User: My starting design is a nanobody against a VOC family protein. How does it sit?

Target: MAKVVHFEIPAEDPKRAVEFFSTVFGWKFNRWGENNDYYLTESGPKEEPGIEGAIMKWNHPDQPIVNTIQVEDIESTLKLIEENGGEIVVPLQTIPGVGKHCYFKDPSGFLHGAMEPEME

Nanobody: EVQLQASGGGLVQAGGSLRLSCAASRSVSNFLSIGWYRQAPGKQRELVASISIDDVTYYPDSVKGRFAISRDNAENTVYLQMNSLKPEDTAVYYCNTRLSMGQDFWGQGTQVTVSS

Structure prediction before any mutation:
Amino acid sequence: MAKVVHFEIPAEDPKRAVEFFSTVFGWKFNRWGENNDYYLTESGPKEEPGIEGAIMKWNHPDQPIVNTIQVEDIESTLKLIEENGGEIVVPLQTIPGVGKHCYFKDPSGFLHGAMEPEME
Amino acid sequence: EVQLQASGGGLVQAGGSLRLSCAASRSVSNFLSIGWYRQAPGKQRELVASISIDDVTYYPDSVKGRFAISRDNAENTVYLQMNSLKPEDTAVYYCNTRLSMGQDFWGQGTQVTVSS
């Protein structure tokens, strides 16, 4: 049901990181928006197993890789996160064309994303 | 929508100090990170200070020990204290924050000019 559907790899120099993953793994990239240093991966046909993610410009060197978990009902999930020792650190935001997203810490203090996709 | 306003720039003699302010339209505690960048004419924009959601600060070697970033949640403001300024610090300074899935928001820049 709920699966990791996205990953974010931070980089000091996103273009150099894009070159690395393109050269080593054959990944292709599409920039998300005109002014964002956020590069969406295109690593194979949708039918093949695997997930897609992004390379993004960091704001600090300790910025972690973050996985995003897709859920059916983000509002209920936020409540469950808080009730079970998690902490919502970036509140729910609506992203046009994508859905609703937040960042949270698990009880061990690691950062994750959670999202509910836009209805079609 | 996040709006950022950077202020506090100006002309200062070498060795002097300035404090830049970045005021945000929403709580500064709700961002993964907030950063100050600068861009000198003909150069790429570079990070000069950042503060994470966990109040971890970062400075590149070129400003470490001279610049200090801080966050004031009550004022919804992030500050950049710049001490022992050098002519090489002359640039337009920008503040930045990041929202969900890499949506960057940039303030308008404020000019800092350090005379010798």

Advisor: Binder S33, Y37, S50, N96 and R98 hydrogen-bond to the target's loop residue N59. Binder L32 and M101 rest on the target's strands, and D54 pairs with target K105. Numbering is sequential along each chain, not an antibody scheme. Every structure and binding effect here is computed rather than measured.

User: Binder L32 lies against target V90, Y103 and L111, and D104 grazes N36. Would L32H/D104E hold more firmly?

Advisor: No, less firmly, by prediction. H32 meets target Q63 and Y103, and E104's backbone bonds to N36. Leaving the hydrophobic V90 and L111 is a plausible cost.

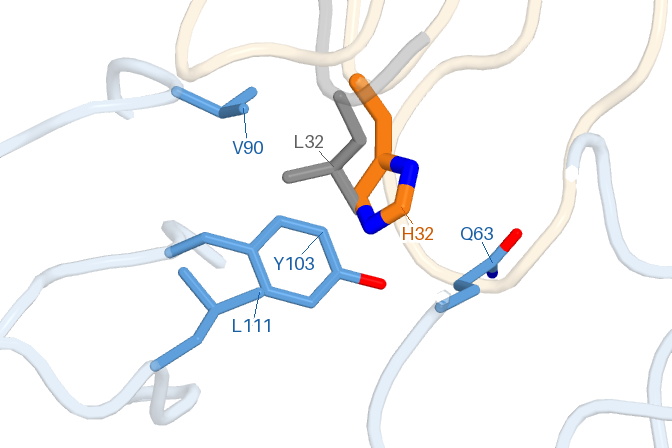
L32H, old side chain gray and new orange, with target Q63, V90, Y103 and L111 in blue. Throughout, dashed lines are the polar contacts of just the one model drawn; the text counts only contacts that most of the models share.

User: Binder M101 touches target H6, I95 and H101, while D104 grazes N36. Does M101F/D104N bind less or more avidly?

Advisor: More avidly, as modelled, and it becomes the working design. F101 adds target V98 and M115, and N104 hydrogen-bonds to D37. The ring may fill this hydrophobic patch better, while the amide removes a negative charge near D37.

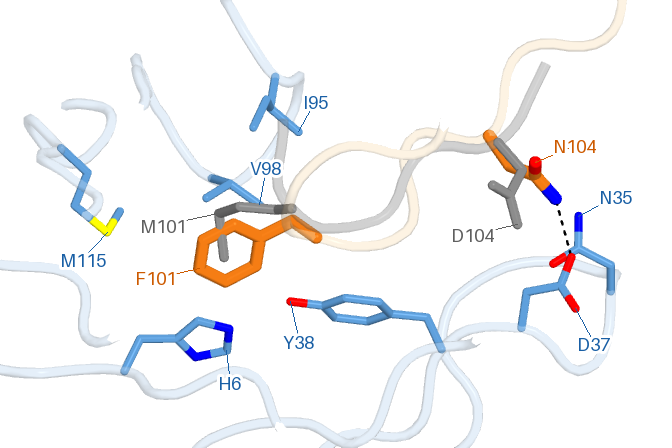
M101F/D104N with target D37, I95, V98 and M115.

User: What would you expect from S52T/L99A/F101L? S52 touches target H60, L99 meets V90 and Y103, and F101 fills that patch.

Advisor: Expect weaker binding. T52 keeps target H60, A99 makes little contact, and L101 loses target H6, V98 and M115, suggesting leucine cannot replace the ring.

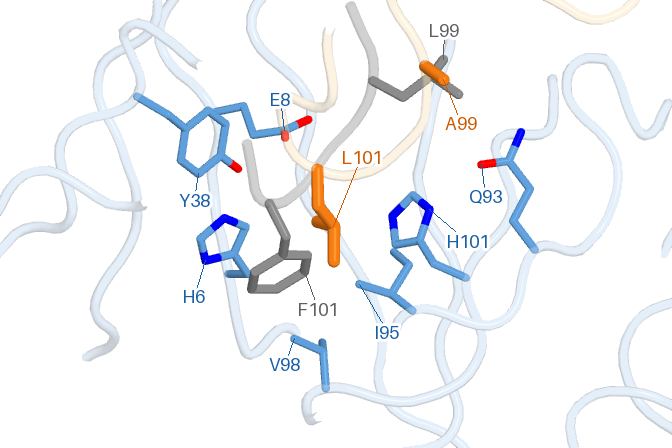
F101L/L99A with target H6, Q93, I95 and V98.

User: Binder N30 grazes target P91, D54 pairs with K105, and R98 bonds to D37, W58 and N59. Would N30V/D54Q/R98H hurt?

Advisor: Yes, it's predicted to hurt badly. V30, Q54 and H98 touch target P91, K105 and N59 respectively. Losing two salt bridges and arginine's hydrogen bonds together may explain it.

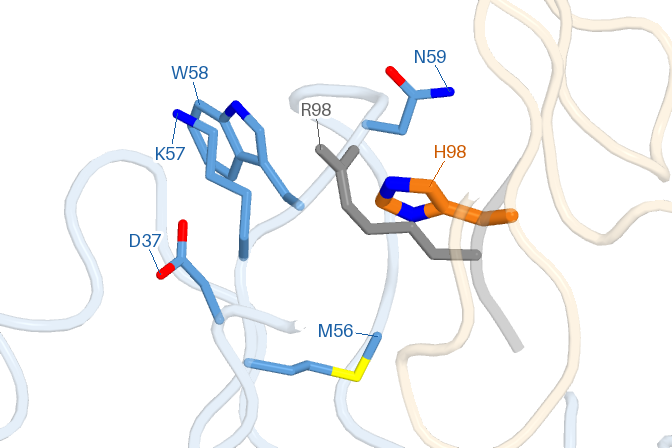
R98H with target D37, W58 and N59.

User: Binder L32 covers target V90, Y103 and L111, G35 skims N59, and S100 bonds to E8 and Y103. Would L32E/G35D/S100T grip more firmly?

Advisor: No, far less firmly, by prediction. The binder cannot be placed reliably, so contacts offer no explanation, though a carboxylate on a hydrophobic patch could be costly.

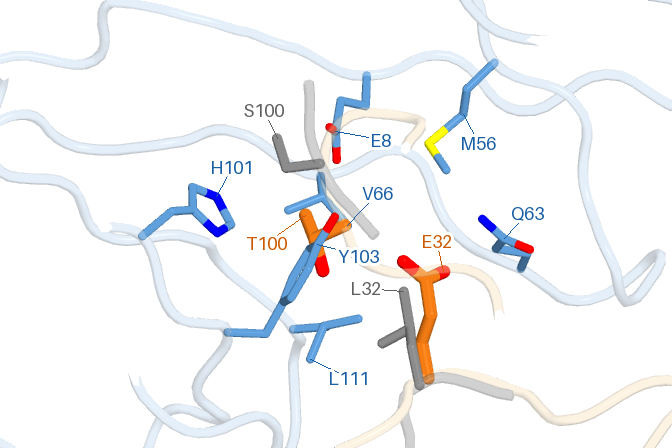
S100T/L32E overlaid on the earlier pose, with target E8, Y103 and L111.

User: Binder D54 pairs with target K105, while F101 and Q103 both lean on I95. Is D54W/F101V/Q103L less or more avid?

Advisor: Far less avid, as computed, with no dependable placement. Removing both the salt bridge and the phenyl ring is a possible cause.

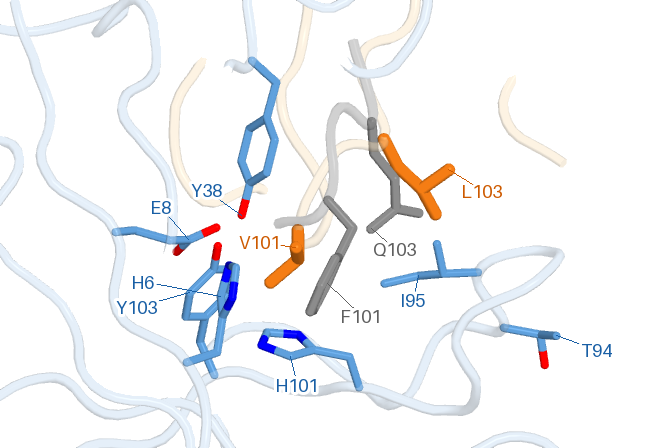
F101V/Q103L with target H6, Y38, I95 and H101.

User: What should I expect from G35E/D54A, where G35 skims target N59 and D54 pairs with K105?

Advisor: Expect much weaker binding. The geometry is uncertain, but alanine cannot form the salt bridge, and glutamate may not fit where glycine sits.

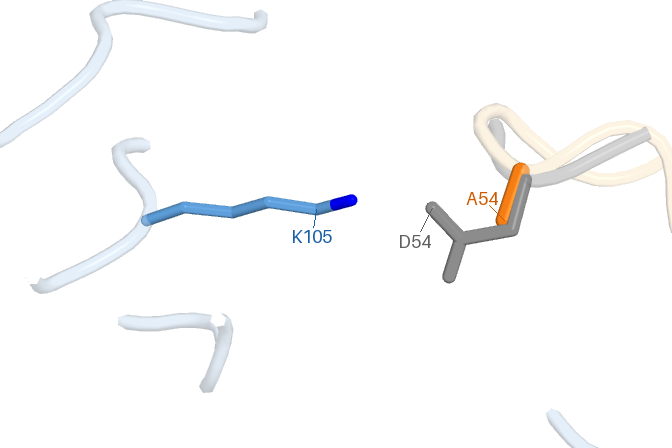
D54A overlaid on the earlier pose, with target K105.

User: Binder L32 covers target V90 and L111, R98 pairs with D37, and S100 bonds to E8. Would L32R/R98Y/S100N hurt?

Advisor: Yes, it's predicted to. R32 pairs with target E8, Y98 rests on M56 and N59, and N100 bonds to P91 and H101. These gains may not repay the loss of leucine's hydrophobic packing.

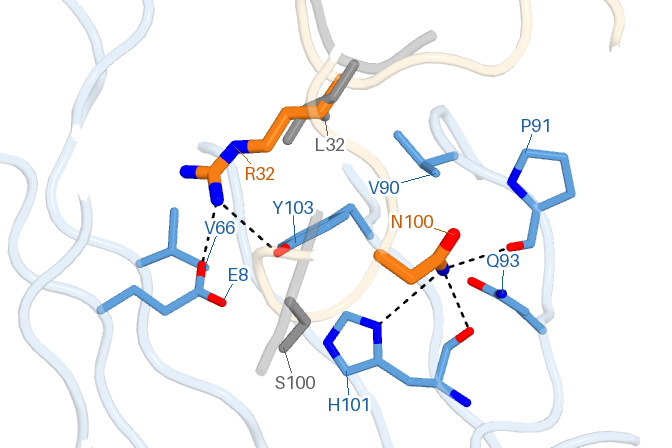
S100N/L32R, the old binder overlaid on the new pose, with target E8, P91 and H101.

User: Binder S52 touches target H60, L99 meets V90 and Y103, and N104 bonds to D37. Would S52N/L99A/N104Q hold more firmly?

Advisor: Yes, more firmly in the prediction, making this the working design. N52 keeps target H60, A99 makes little contact, and Q104 bonds to N35, N36 and D37. Glutamine's longer reach may suit that loop, though this trial cannot separate the mutations.

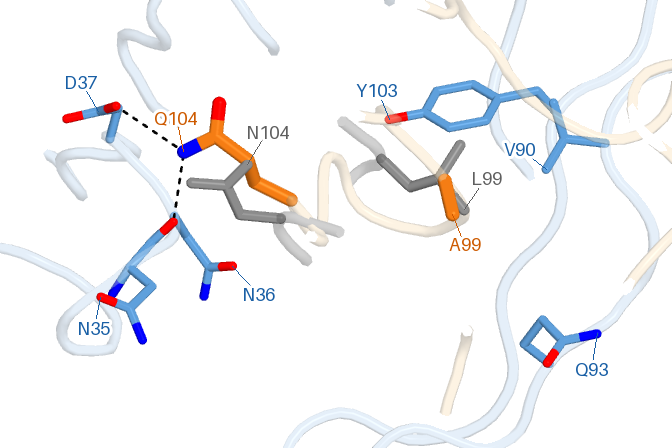
N104Q/L99A with target N35, N36, D37 and V90.

User: Binder S29 grazes target V89, S50 bonds to N59's backbone, and S100 to the backbones of P91 and H101. Does S29R/S50I/S100R bind less or more avidly?

Advisor: Less avidly, as modelled. R29 stays peripheral and R100 gains contacts, but the binder shifts, and its positions 50 and 37 lose their bonds to target N59. Disturbing that network probably outweighs the gains.

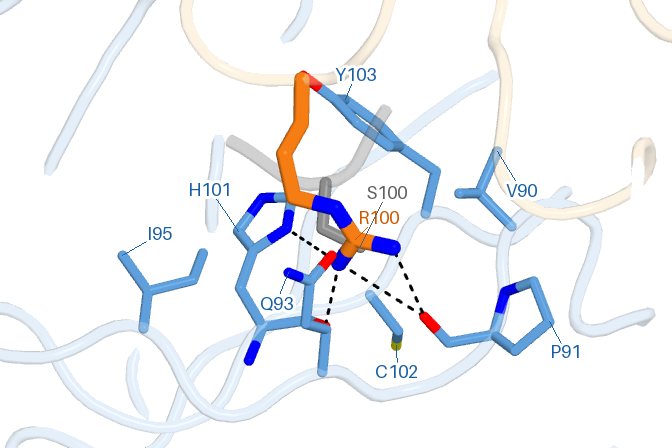
S100R with target P91, Q93, I95 and H101.

User: Binder R98 lies on target M56 and N59, F101 fills its patch, and G102's backbone bonds to target Y103. What would you expect from R98K/F101G/G102M?

Advisor: Expect weaker binding. K98 touches only target N59, and G101 offers just a backbone bond. M102 takes over target W32, Y38, I95 and V98, apparently without making up for the ring.

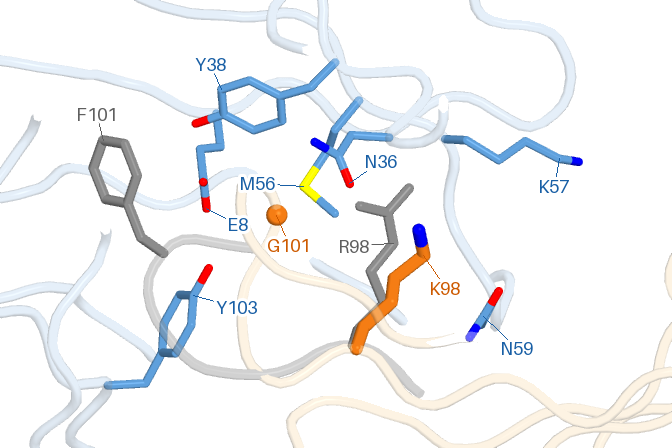
F101G/R98K, the old binder overlaid on the new pose, with target Y38, M56 and N59.

User: Binder N30 touches target P91, and S100 lies against Q93 and H101. Would N30G/S100T hurt?

Advisor: No real effect is predicted, so the working design stays. G30 loosens contact with target P91, while T100 adds Y103 and trades a bond to P91 for one to C102. Small gains and losses may cancel.

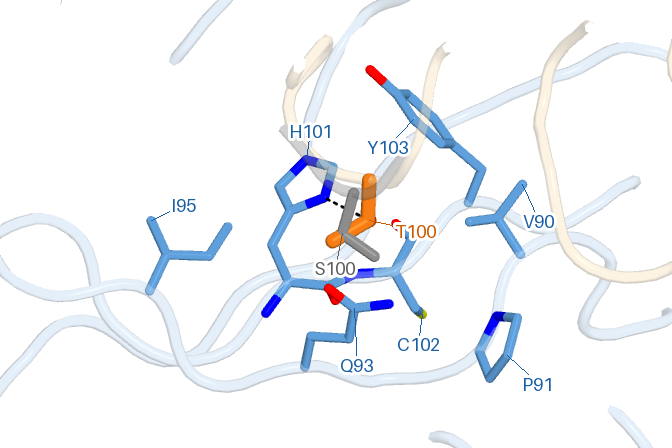
S100T with target P91, H101, C102 and Y103.

User: Binder D54 pairs with target K105, V56 holds H60, and S100 bonds to P91 and H101. Would D54Q/V56I/S100T hold more firmly?

Advisor: No, less firmly, by prediction. I56 keeps target H60 and T100 packs as in the previous trial, but Q54 hardly reaches K105. The missing salt bridge is the likeliest cause.

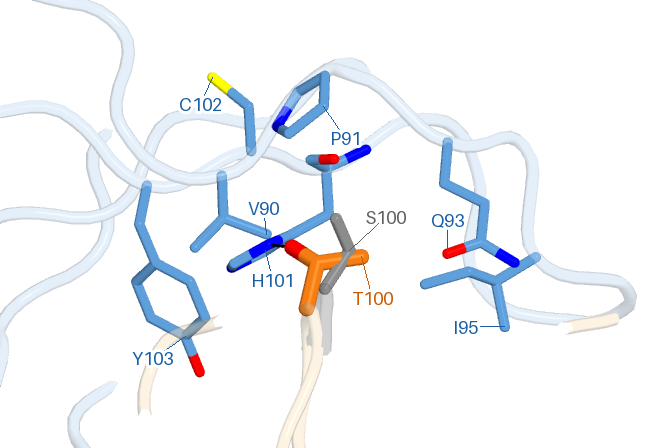
S100T with target Q93, H101 and Y103.

User: Binder S33 bonds to target N59, and T57 skims H60. Is S33H/T57I less or more avid?

Advisor: Less avid, as computed. I57 remains marginal, while H33 presses against target N59, H60 and Q63 without the hydrogen bond. A small hydroxyl seems to suit this spot better.

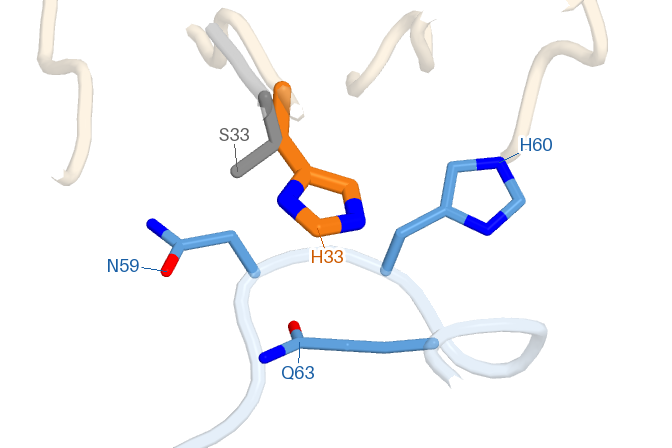
S33H with target N59, H60 and Q63.

User: Binder I51 grazes target H60, R98 bonds to N36 and K57 while touching M56 and N59, and S100 bonds to P91 and H101. What should I expect from I51V/R98M/S100T?

Advisor: Expect stronger binding, so this becomes the working design. V51 stays marginal, M98 keeps target M56 and N59, T100 adds C102 and Y103, and binder L32 regains V90 and L111. Methionine may supply arginine's packing without burying a charge, but no mutation earns the credit alone.

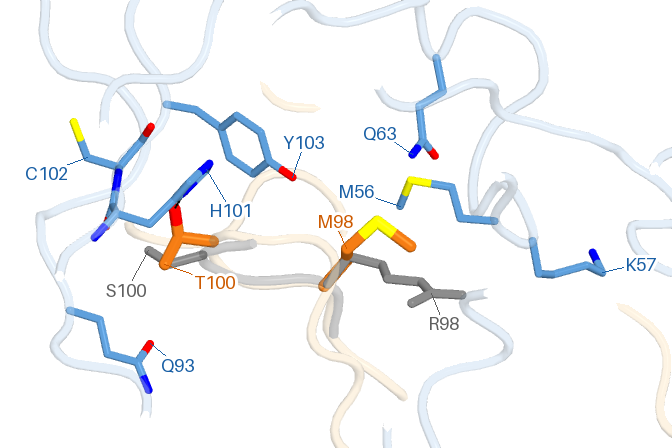
S100T/R98M with target M56, H101, C102 and Y103.

User: Binder N30 touches target P91, S50 bonds to N59, and V56 holds H60. Would N30F/S50F/V56F hurt?

Advisor: Yes, it's predicted to hurt greatly, and no trustworthy arrangement emerges. Three rings may crowd the interface, and F50 lacks serine's hydroxyl.

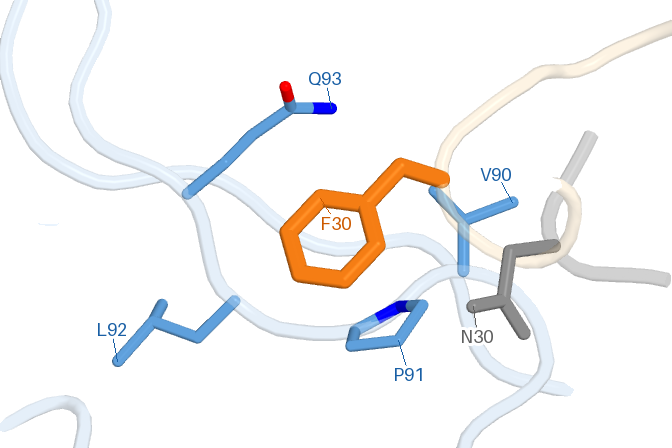
N30F with target V90, P91, L92 and Q93.

User: Which design is best overall, and what does this target want?

Advisor: The best carries I51V/S52N/R98M/L99A/S100T/M101F/D104Q and is predicted to bind far better than the start, with a confidently modelled interface.

Final design: EVQLQASGGGLVQAGGSLRLSCAASRSVSNFLSIGWYRQAPGKQRELVASVNIDDVTYYPDSVKGRFAISRDNAENTVYLQMNSLKPEDTAVYYCNTMATFGQQFWGQGTQVTVSS

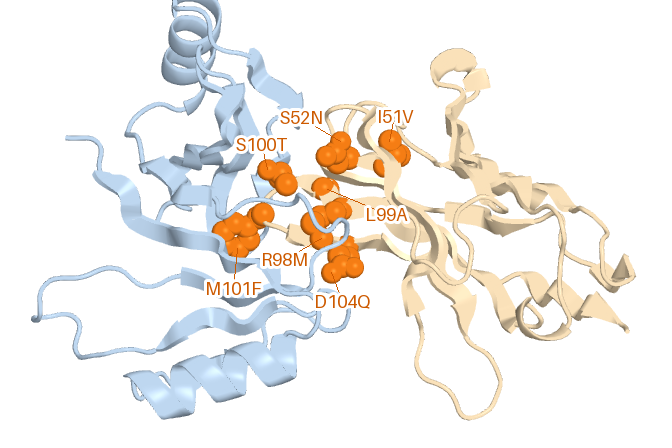
The final complex, target pale blue and binder pale orange, with mutated side chains as orange spheres.

The predictions favor hydrophobic anchors: binder L32 on target V90, Y103 and L111, and an aromatic F101 among target H6, W32, Y38, I95, V98 and H101. They also favor small hydroxyls at binder 33 and 50, joining Y37 and N96 around target N59, and an acid at binder 54 facing target K105. In CDR3, the preferred combination puts flexible M98 on target M56, compact T100 along the strand at H101, and polar Q104 beside N36.

They disfavor polar or charged replacements for binder L32, shrinking F101, neutralizing D54, acids at 35, and bulk at 33 or 50. Since every trial combines mutations, these preferences for individual positions remain inferences.